Designing a minibinder against Caldimicrobium shikimate kinase

This site on shikimate kinase from Caldimicrobium sp. mixes nonpolar side chains, including a tryptophan and several leucines, isoleucines and valines, with charged residues of both signs. A binder has to cover the nonpolar surface without stripping water from charges that it cannot pair. The binder here is a helical miniprotein of 94 residues.

Target sequence: MKKTWDKIILIGFRGAGKTTLGKLLAERLNLPFLDLDDEVQRRVGLSIKEMVERYGWSYFREREREVLEDLIEKKGCVLALGGGSVLHEDLMEKLRNRAFIIYLKISPATAIKRISKDSKSEQTRPSLSDLSLVEEVERVIKERAPLYEKYADIIIEADRGDIDTLFKEILKHLEDVPWR

Starting binder sequence: MSEEEEEEGGLSEEDRKELLELTKEALEKAKKEGKLDLKILRKILKILSKSKSIKYSDPIEAFIYVHIHGGTEESDVRYAIKSLEELIEILEKQ

Co-folded model of the target and the binder:
């Protein structure tokens, strides 16, 4: 027995494609798109990196919590969460009852590759000499995966296939659950 | 109740002691040299990966990020320094 959803949420590790797919999904559904990290940065007037650099992670997480809490009641949107937003488990439990939550799952190798593109060229990509780093990232991601899996209504394997293929897969899952 | 918090932390007393020593060493070296010692960061990540506690989640993500980017950008070094300081704070809170 499925509940009516009033929003769609994308979760996953950094580099999973939440913003890109979220924007496409919002455009197709004629809904506004919100990125939680962007909203936090806009309200504070600093980048997340600057927030952490100046005030620490706890400062950022508290600002993130405030914004996420405000968004619980917002209806009719596609919302991409930050990779650590699932740490707010009490808020995630509230969202679970109101949102269709999509976990975009990627491998450690894909995560490293996409994180490398955020600020540097391809020469920062892992090499064979960096194989143990890939294994460390894999271990850490596997420890985080239970939270993503706990809250997800569906899991999308986002390593392979182009953006259009992933988008069509998501739309198929949404066919059975009318908006509202 | 304190025993449940230790199990949720997932680190032995020896692991926590070693982690604290490594984190302080990494922090001191980063402040002195203006760049990150990636060997020490890897050791920190290995110990943290033994933990199942979510309270280390942010430092872990930060250290992975700067490790991938080489630890040489000034803003990345400052980002890591703050994350190392917060990890020390977490560890010293019993």
């Amino acid at each position: 027995m499925k509940k009516t959803w009033d929003k769609i949420i994308l979760i996953g590790f950094r580099g999973a494609g939440k913003t890109t797919l979220g924007k496409l999904l919002a455009e197709r559904l004629n809904l506004p798109f919100l990125d939680l990290d962007d909203e936090v940065q806009r309200r504070v007037g600093l980048s997340i990196k600057e927030m952490v650099e100046r005030y620490g992670w706890s400062y950022f997480r508290e600002r993130e919590r405030e914004v996420l809490e405000d968004l619980i009641e917002k209806k009719g949107c596609v919302l991409a969460l930050g990779g650590g937003s699932v740490l707010h488990e009490d808020l995630m439990e509230k969202l679970r009852n109101r949102a269709f939550i999509i976990y975009l799952k990627i491998s450690p190798a894909t995560a490293i590759k996409r994180i490398s593109k955020d600020s540097k060229s391809e020469q920062t990509r892992p090499s064979l000499s960096d194989l143990s780093l890939v294994e460390e990232v894999e271990r850490v991601i596997k420890e985080r995966a239970p939270l993503y899996e706990k809250y997800a209504d569906i899991i999308i394997e986002a390593d392979r296939g182009d953006i259009d293929t992933l988008f069509k897969e998501i739309l198929k899952h949404l066919e059975d659950v009318p908006w509202r | 109740m304190s025993e449940e918090e230790e199990e949720e932390g997932g680190l032995s007393e020896e692991d926590r002691k070693e982690l604290l020593e490594l984190t302080k060493e990494a922090l001191e070296k980063a402040k002195k040299e203006g760049k990150l010692d990636l060997k020490i960061l890897r050791k920190i990540l290995k110990i943290l990966s033994k933990s199942k506690s979510i309270k280390y989640s942010d430092p872990i993500e930060a250290f992975i990020y700067v490790h991938i980017h080489g630890g040489t950008e000034e803003s990345d070094v400052r980002y890591a320094i703050k994350s190392l300081e917060e990890l020390i704070e977490i560890l010293e809170k019993q």

All structures here are predicted, and every binding outcome is computed from them rather than measured.

At the start, helix 3 of the binder lays I60, I64, H67 and I68 against aliphatic target residues, while its D58 and E61 pair with target R61 and R14. Helix 4 covers the target from K49 to W57. Each trial alters the current lead, the best design so far, and its changes carry forward only if the variant takes over that role.

Trial 1 makes the change E61D in helix 3, where the glutamate forms a salt bridge with target R14. Predicted binding by the variant resembles that of the current lead, so E61 stays. The aspartate pairs with both R14 and R144 of the target, and the backbone of binder S49 gains a hydrogen bond to target R139, but these additions bring no evident benefit.

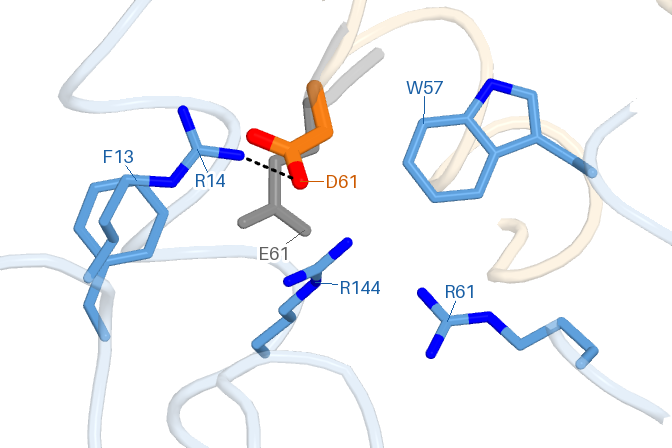
E61D is shown with target F13, R14, W57, R61 and R144, with the old side chain in gray, the new one in orange and target residues in blue. Here and below, any dashes link polar atoms that lie close in one sampled model; the text follows the consensus of the predictions, so the two can differ.

Trial 2 introduces Y56S, replacing a helix 3 tyrosine that has no consistent contact with the target. The mutant should bind less avidly than the current lead and is set aside. It cannot be placed reliably on the target, so contacts offer no explanation. The ring may support the binder's own fold.

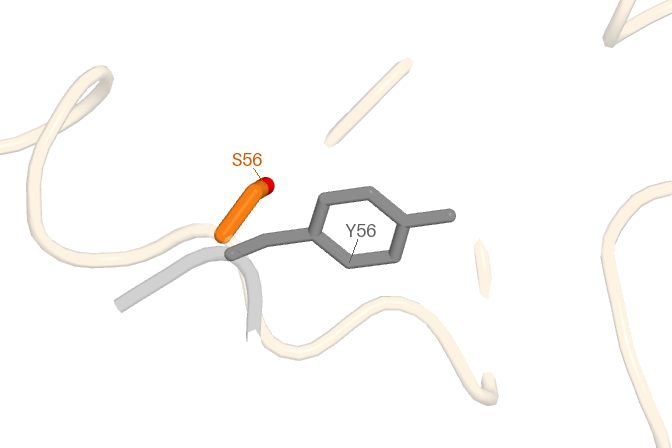
Y56S is shown with no target residue near enough to draw.

Trial 3 combines I68L and H69K at the end of helix 3. The isoleucine rests against target I112, I115 and S116, and the histidine touches and hydrogen-bonds to target S119. Once both changes are introduced, the design is predicted to bind more tightly, and it becomes the current lead. L68 keeps target I112 and I115 and exchanges S116 for D130 and L133, while K69 forms a salt bridge with target D118. Binder K82 loses touch with target Y55. Either a better nonpolar fit or the new charge pair could account for the gain.

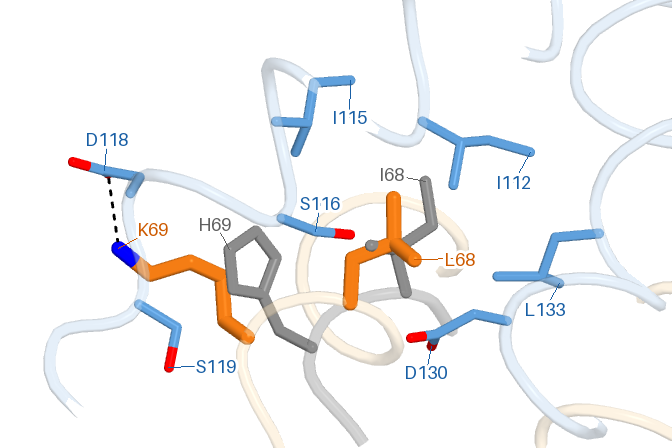
I68L and H69K are shown with target I112, I115, S116, D118, S119, D130 and L133.

Trial 4 makes K82R in helix 4, where the lysine lies against target V52, E53 and G56. Against the target, the K82R form is predicted to perform better than the current lead, and it is carried forward. The arginine retains those contacts, adds target Y55, and hydrogen-bonds to the backbone of target E53, R54 and Y55. Since the charge is unchanged, the likely advantage is the broad guanidinium group, which can serve several backbone carbonyls at once.

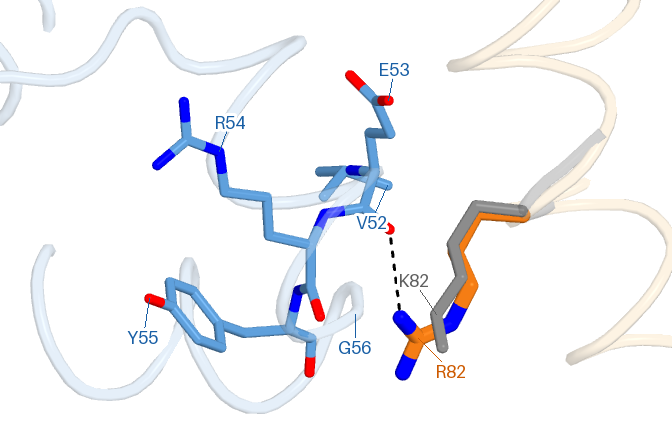
K82R is shown with target V52, E53, R54, Y55 and G56.

Trial 5 pairs I64R with G70W. I64, in helix 3, sits against target E136 and V137, while G70, in the following loop, has no lasting target contact. The predicted effect on affinity is strongly detrimental, and neither change is kept. No dependable bound arrangement emerges. Arginine may be hard to bury beside the target's valine, or the loop may need the flexibility of glycine, and the trial cannot separate the two.

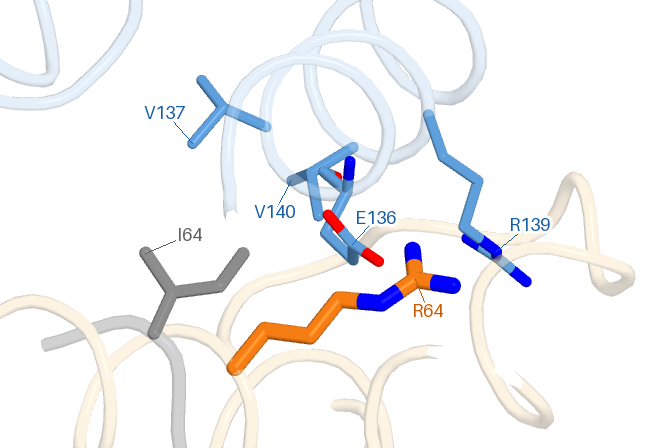
I64R is shown with target E136, V137, R139 and V140, with the variant laid onto the earlier design's pose.

Trial 6 tests H67Y in helix 3, where the histidine leans on target L133. Predicted binding by the variant trails that of the current lead, which stands. The tyrosine touches target P126 as well as L133, and binder R42 and E61 gain salt bridges to target D130 and R14. However, binder L45 leaves target E136, and binder S53 and S57 lose hydrogen bonds to target R139 and E143. The larger ring may shift the binder at the expense of contacts elsewhere.

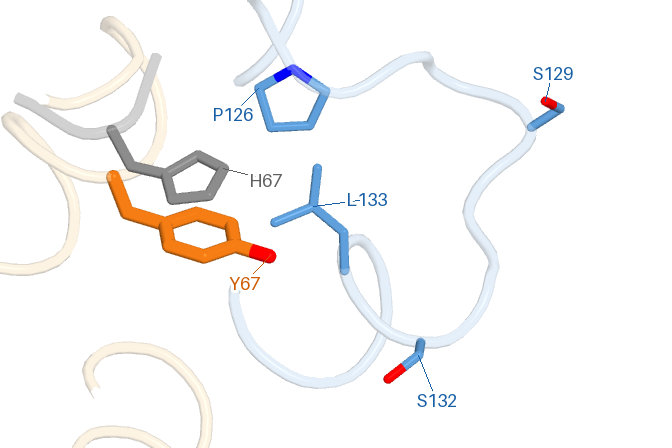
H67Y is shown with target P126, S129, S132 and L133.

Trial 7 returns to E61D, now in a design whose glutamate pairs with target R144. The mutant should bind far less avidly than the current lead and is dropped. The aspartate bridges target R14 and R144, as in trial 1. Binder L68 gains target P126, while binder R42 and I60 lose target S132 and R139. These small differences do not explain so large a drop, but the result shows that a change tolerated in one design can be costly in a close relative.

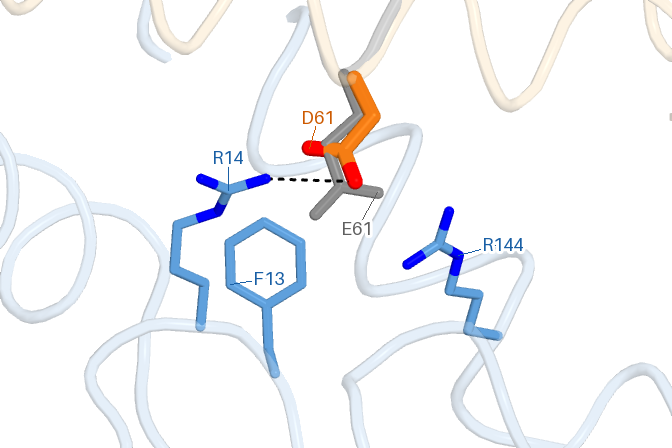
E61D is shown with target F13, R14 and R144.

Trial 8 combines R42Q in helix 2 with R78K in helix 4. R42 touches target S132, and R78 lies along target E53 and forms a salt bridge with it. This form is predicted to perform worse than the current lead, so both arginines stay. Q42 hydrogen-bonds to target S132, and K78 still touches E53 but without the salt bridge. Binder E61 gains bridges to target R14 and R61, while binder S53, S57 and I60 lose contacts with target R139 and E143. The missing charge pair is a plausible cause, though neither change is tested alone.

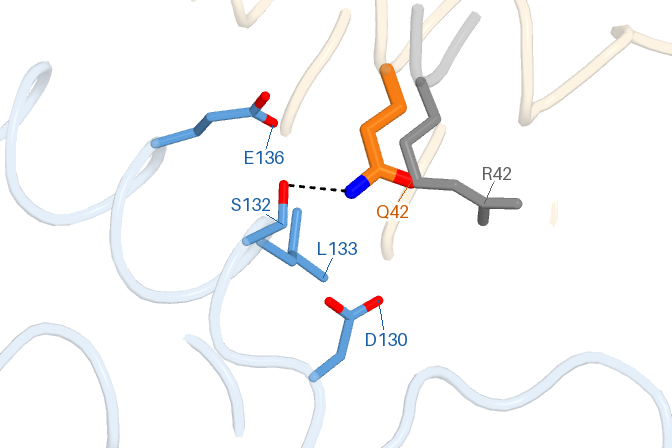
R42Q is shown with target D130, S132, L133 and E136.

Trial 9 makes L68K and S75E. The leucine nestles among target I112, I115 and L133, and the helix 4 serine hydrogen-bonds to target K49. With both introduced, the design becomes a much weaker binder in the prediction and is discarded. It adopts a different pose, in which K68 has no stable partner and E75 pairs with target K117. Putting a charge into a nonpolar cluster is a likely cause, although the glutamate may contribute.

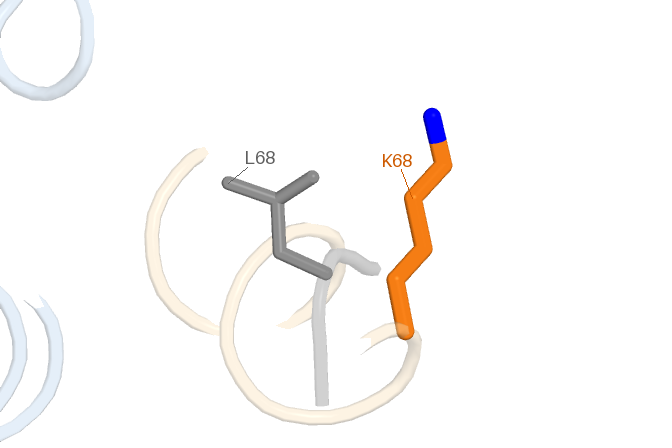
L68K is shown with the old binder laid onto the new pose and no target residue near enough to draw.

Trial 10 introduces A62Y in helix 3, where the alanine's methyl group meets target W57. The expected effect on affinity is severely detrimental, and A62 is retained. The variant has no well-defined position on the target. The space beside the tryptophan probably fits a methyl group but not an aromatic ring.

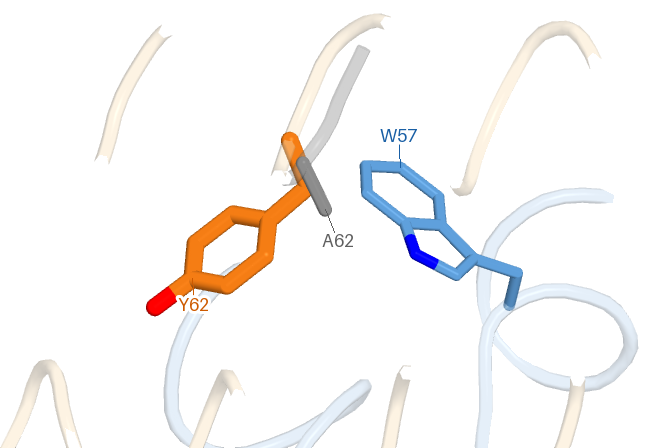
A62Y is shown with target W57.

Trial 11 combines K69R and R82K. In the current lead, K69 hydrogen-bonds to the backbone of target I115, and R82 lies on the stretch from target V52 to G56, bonding to its backbone. Modelled binding by the variant falls short of the current lead, and the changes are not kept. R69 sits near the like charge of target K49, while K82 loses the backbone bonds and the contact with target Y55. The loss at position 82 agrees with trial 4, and repulsion at position 69 may add to it.

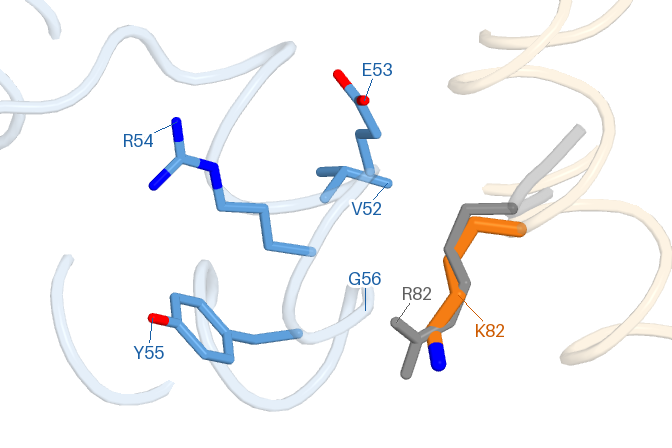
R82K is shown with target V52, E53, R54, Y55 and G56.

Trial 12 makes L45M and S75D. The helix 2 leucine touches target E136, and the serine hydrogen-bonds to target K49. The double mutant should bind more avidly than the current lead, and it takes over. M45 lies on target L133, and D75 both touches target K49 and forms a salt bridge with it. Binder R42 and S49 gain contact with target L133 and R139 respectively, while binder I60 loses R139. A nonpolar partner for position 45 and a charge pair at position 75 both make chemical sense, and either may be responsible.

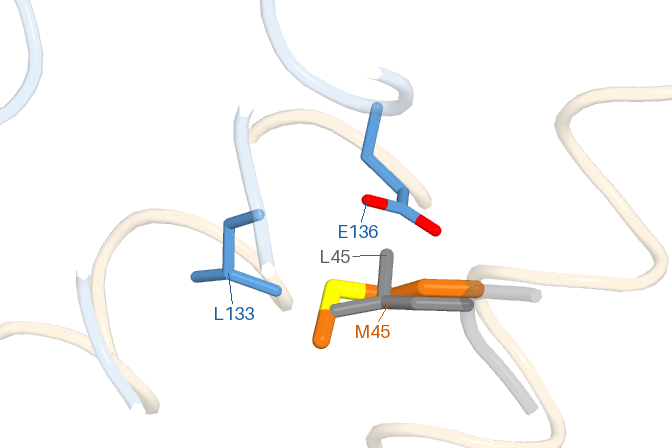
L45M is shown with target L133 and E136.

Trial 13 tests P59Y, at a helix 3 proline with no persistent target contact. Once P59Y is introduced, the design is expected to be a tighter binder, and it becomes the current lead. The tyrosine rests against target W57, binder I60 gains target V140, and the backbone hydrogen bond to target R139 passes from binder S53 to S49. The ring probably helps by covering more of the tryptophan, and removing proline may also steady the helix.

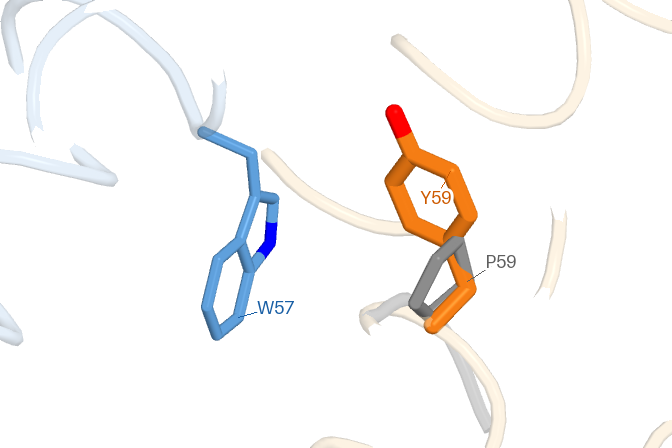
P59Y is shown with target W57.

Trial 14 repeats H67Y on this newer design, where the histidine still touches target L133. The H67Y form is predicted to perform on a par with the current lead, so H67 stays. The tyrosine keeps L133, hydrogen-bonds to target S129 and makes a backbone hydrogen bond with target R125. The losses elsewhere seen in trial 6 do not recur, which may explain the milder result, and the new bonds may only repay the cost of displacing water.

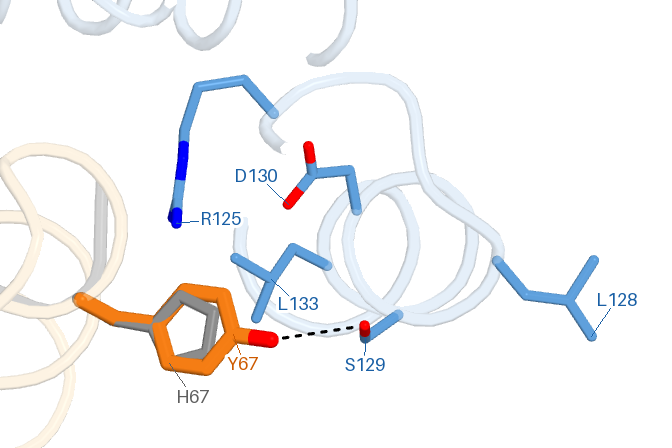
H67Y is shown with target R125, L128, S129, D130 and L133.

Trial 15 combines E61D and Y65E in helix 3. E61 now bridges target R14 and R144, and Y65 lies against R14. No effect on affinity is expected, and the current lead is unchanged. D61 pairs only with target R144, while E65 touches R14 and takes over its salt bridge. Both arginines still have an acidic partner, which may be why the exchange comes out even.

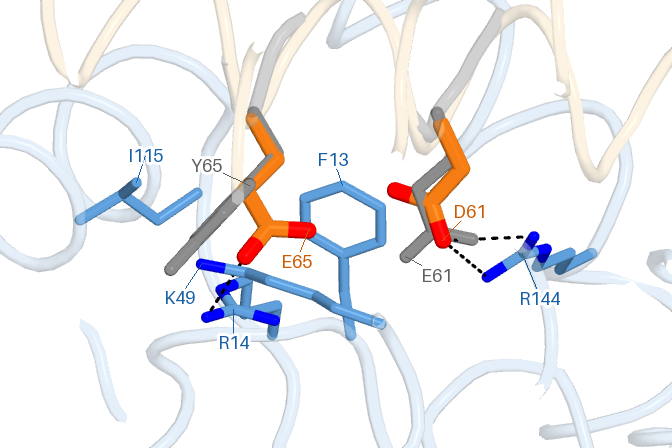
Y65E and E61D are shown with target F13, R14, K49, I115 and R144.

Trial 16 makes R42M and E73D. R42 touches target S132 and L133, hydrogen-bonds to the S132 backbone and pairs with target E136, while the loop residue E73 has no regular target contact. Computed binding by the variant resembles that of the current lead, which stays in place. M42 still touches S132 and L133 but makes neither polar bond, and D73 only grazes target K49. Binder D75 loses its hold on K49, and binder S49 its bond to target R139. Covering the surface may be enough at position 42, though the contacts do not show why the other losses are tolerated.

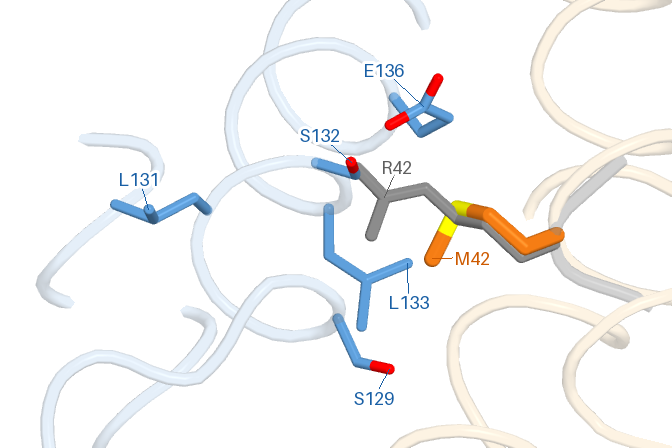
R42M is shown with target S129, L131, S132, L133 and E136.

Trial 17 pairs L38N with Y59V. L38, in helix 2, makes no sustained target contact, and Y59 rests on target W57. The mutant should bind much less avidly than the current lead and is set aside. N38 also finds no target partner, and V59 only brushes the tryptophan. Binder M45 moves from target L133 to E136 and binder D75 sits less closely on target K49, while binder R42 and L68 gain target D130 and P126. Reduced cover of W57 fits trial 13, but losing the leucine could also weaken the binder's fold.

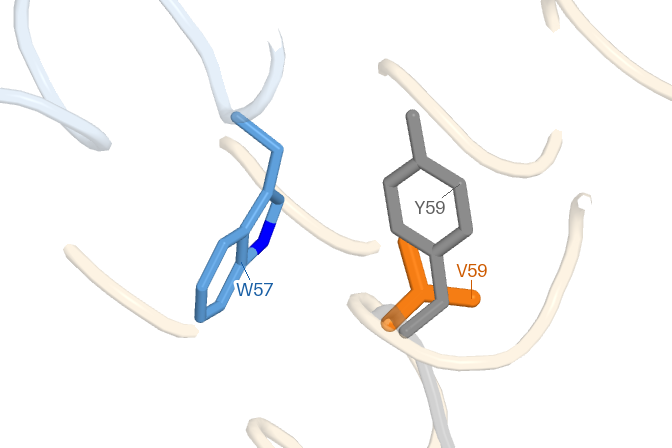
Y59V is shown with target W57.

Trial 18 combines S53A and H67M. The loop serine makes only glancing contact with target E143, and the histidine lies on target L133. With these changes the design becomes a weaker binder in the prediction, and neither is kept. M67 still touches L133, and A53 makes a backbone hydrogen bond to target R139. Binder S49 and S57 lose hydrogen bonds to target R139 and R144, and binder M45 slips from target L133 to E136. These indirect losses may explain the result, but they cannot be assigned to either change.

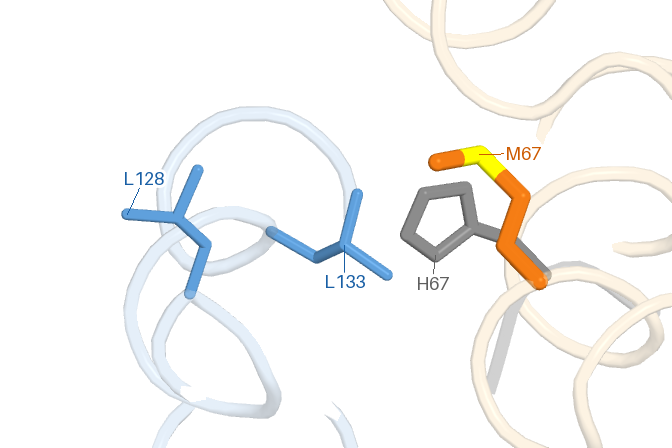
H67M is shown with target L128 and L133.

The best design overall is the one from trial 13, carrying L45M, P59Y, I68L, H69K, S75D and K82R. It is predicted to bind far better than the starting design, and its interface is modelled with confidence.

Final binder sequence: MSEEEEEEGGLSEEDRKELLELTKEALEKAKKEGKLDLKILRKIMKILSKSKSIKYSDYIEAFIYVHLKGGTEEDDVRYAIRSLEELIEILEKQ

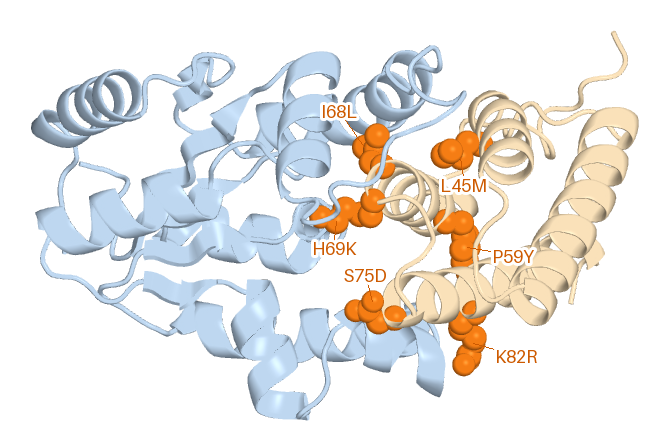
The whole final complex is shown with the target in pale blue, the binder in pale orange and the side chains that differ from the start as orange spheres.

The predictions favor a binder that covers two nonpolar regions of this target. Target W57 is surrounded by binder D58, Y59, A62, Y79, S83 and E86, with an aromatic ring favored at 59 and a small side chain at 62. The aliphatic surface of target I112, I115, L133, V137 and V140 is met by nonpolar side chains at binder positions 45, 60, 64 and 68, along with H67, on which no replacement tried improves.

Around these regions, the favored design matches polar groups. Arginine at binder position 82 bonds to the target backbone from E53 to Y55 and is preferred to lysine. Binder acids at 58 and 61 face target R61, R14 and R144, acids at 75 and 76 face target K49, and binder R78 pairs with target E53. Glutamate is the safer acid at 61, since the effect of aspartate depends on the rest of the design.

The predictions argue against bulk at binder position 62 and against trading Y56 for serine, even though that tyrosine has no steady target partner. On the evidence of paired changes only, they also disfavor positive charge at 64 or 68. Extra salt bridges and hydrogen bonds do not reliably improve predicted binding, so they are best added where the existing fit is preserved.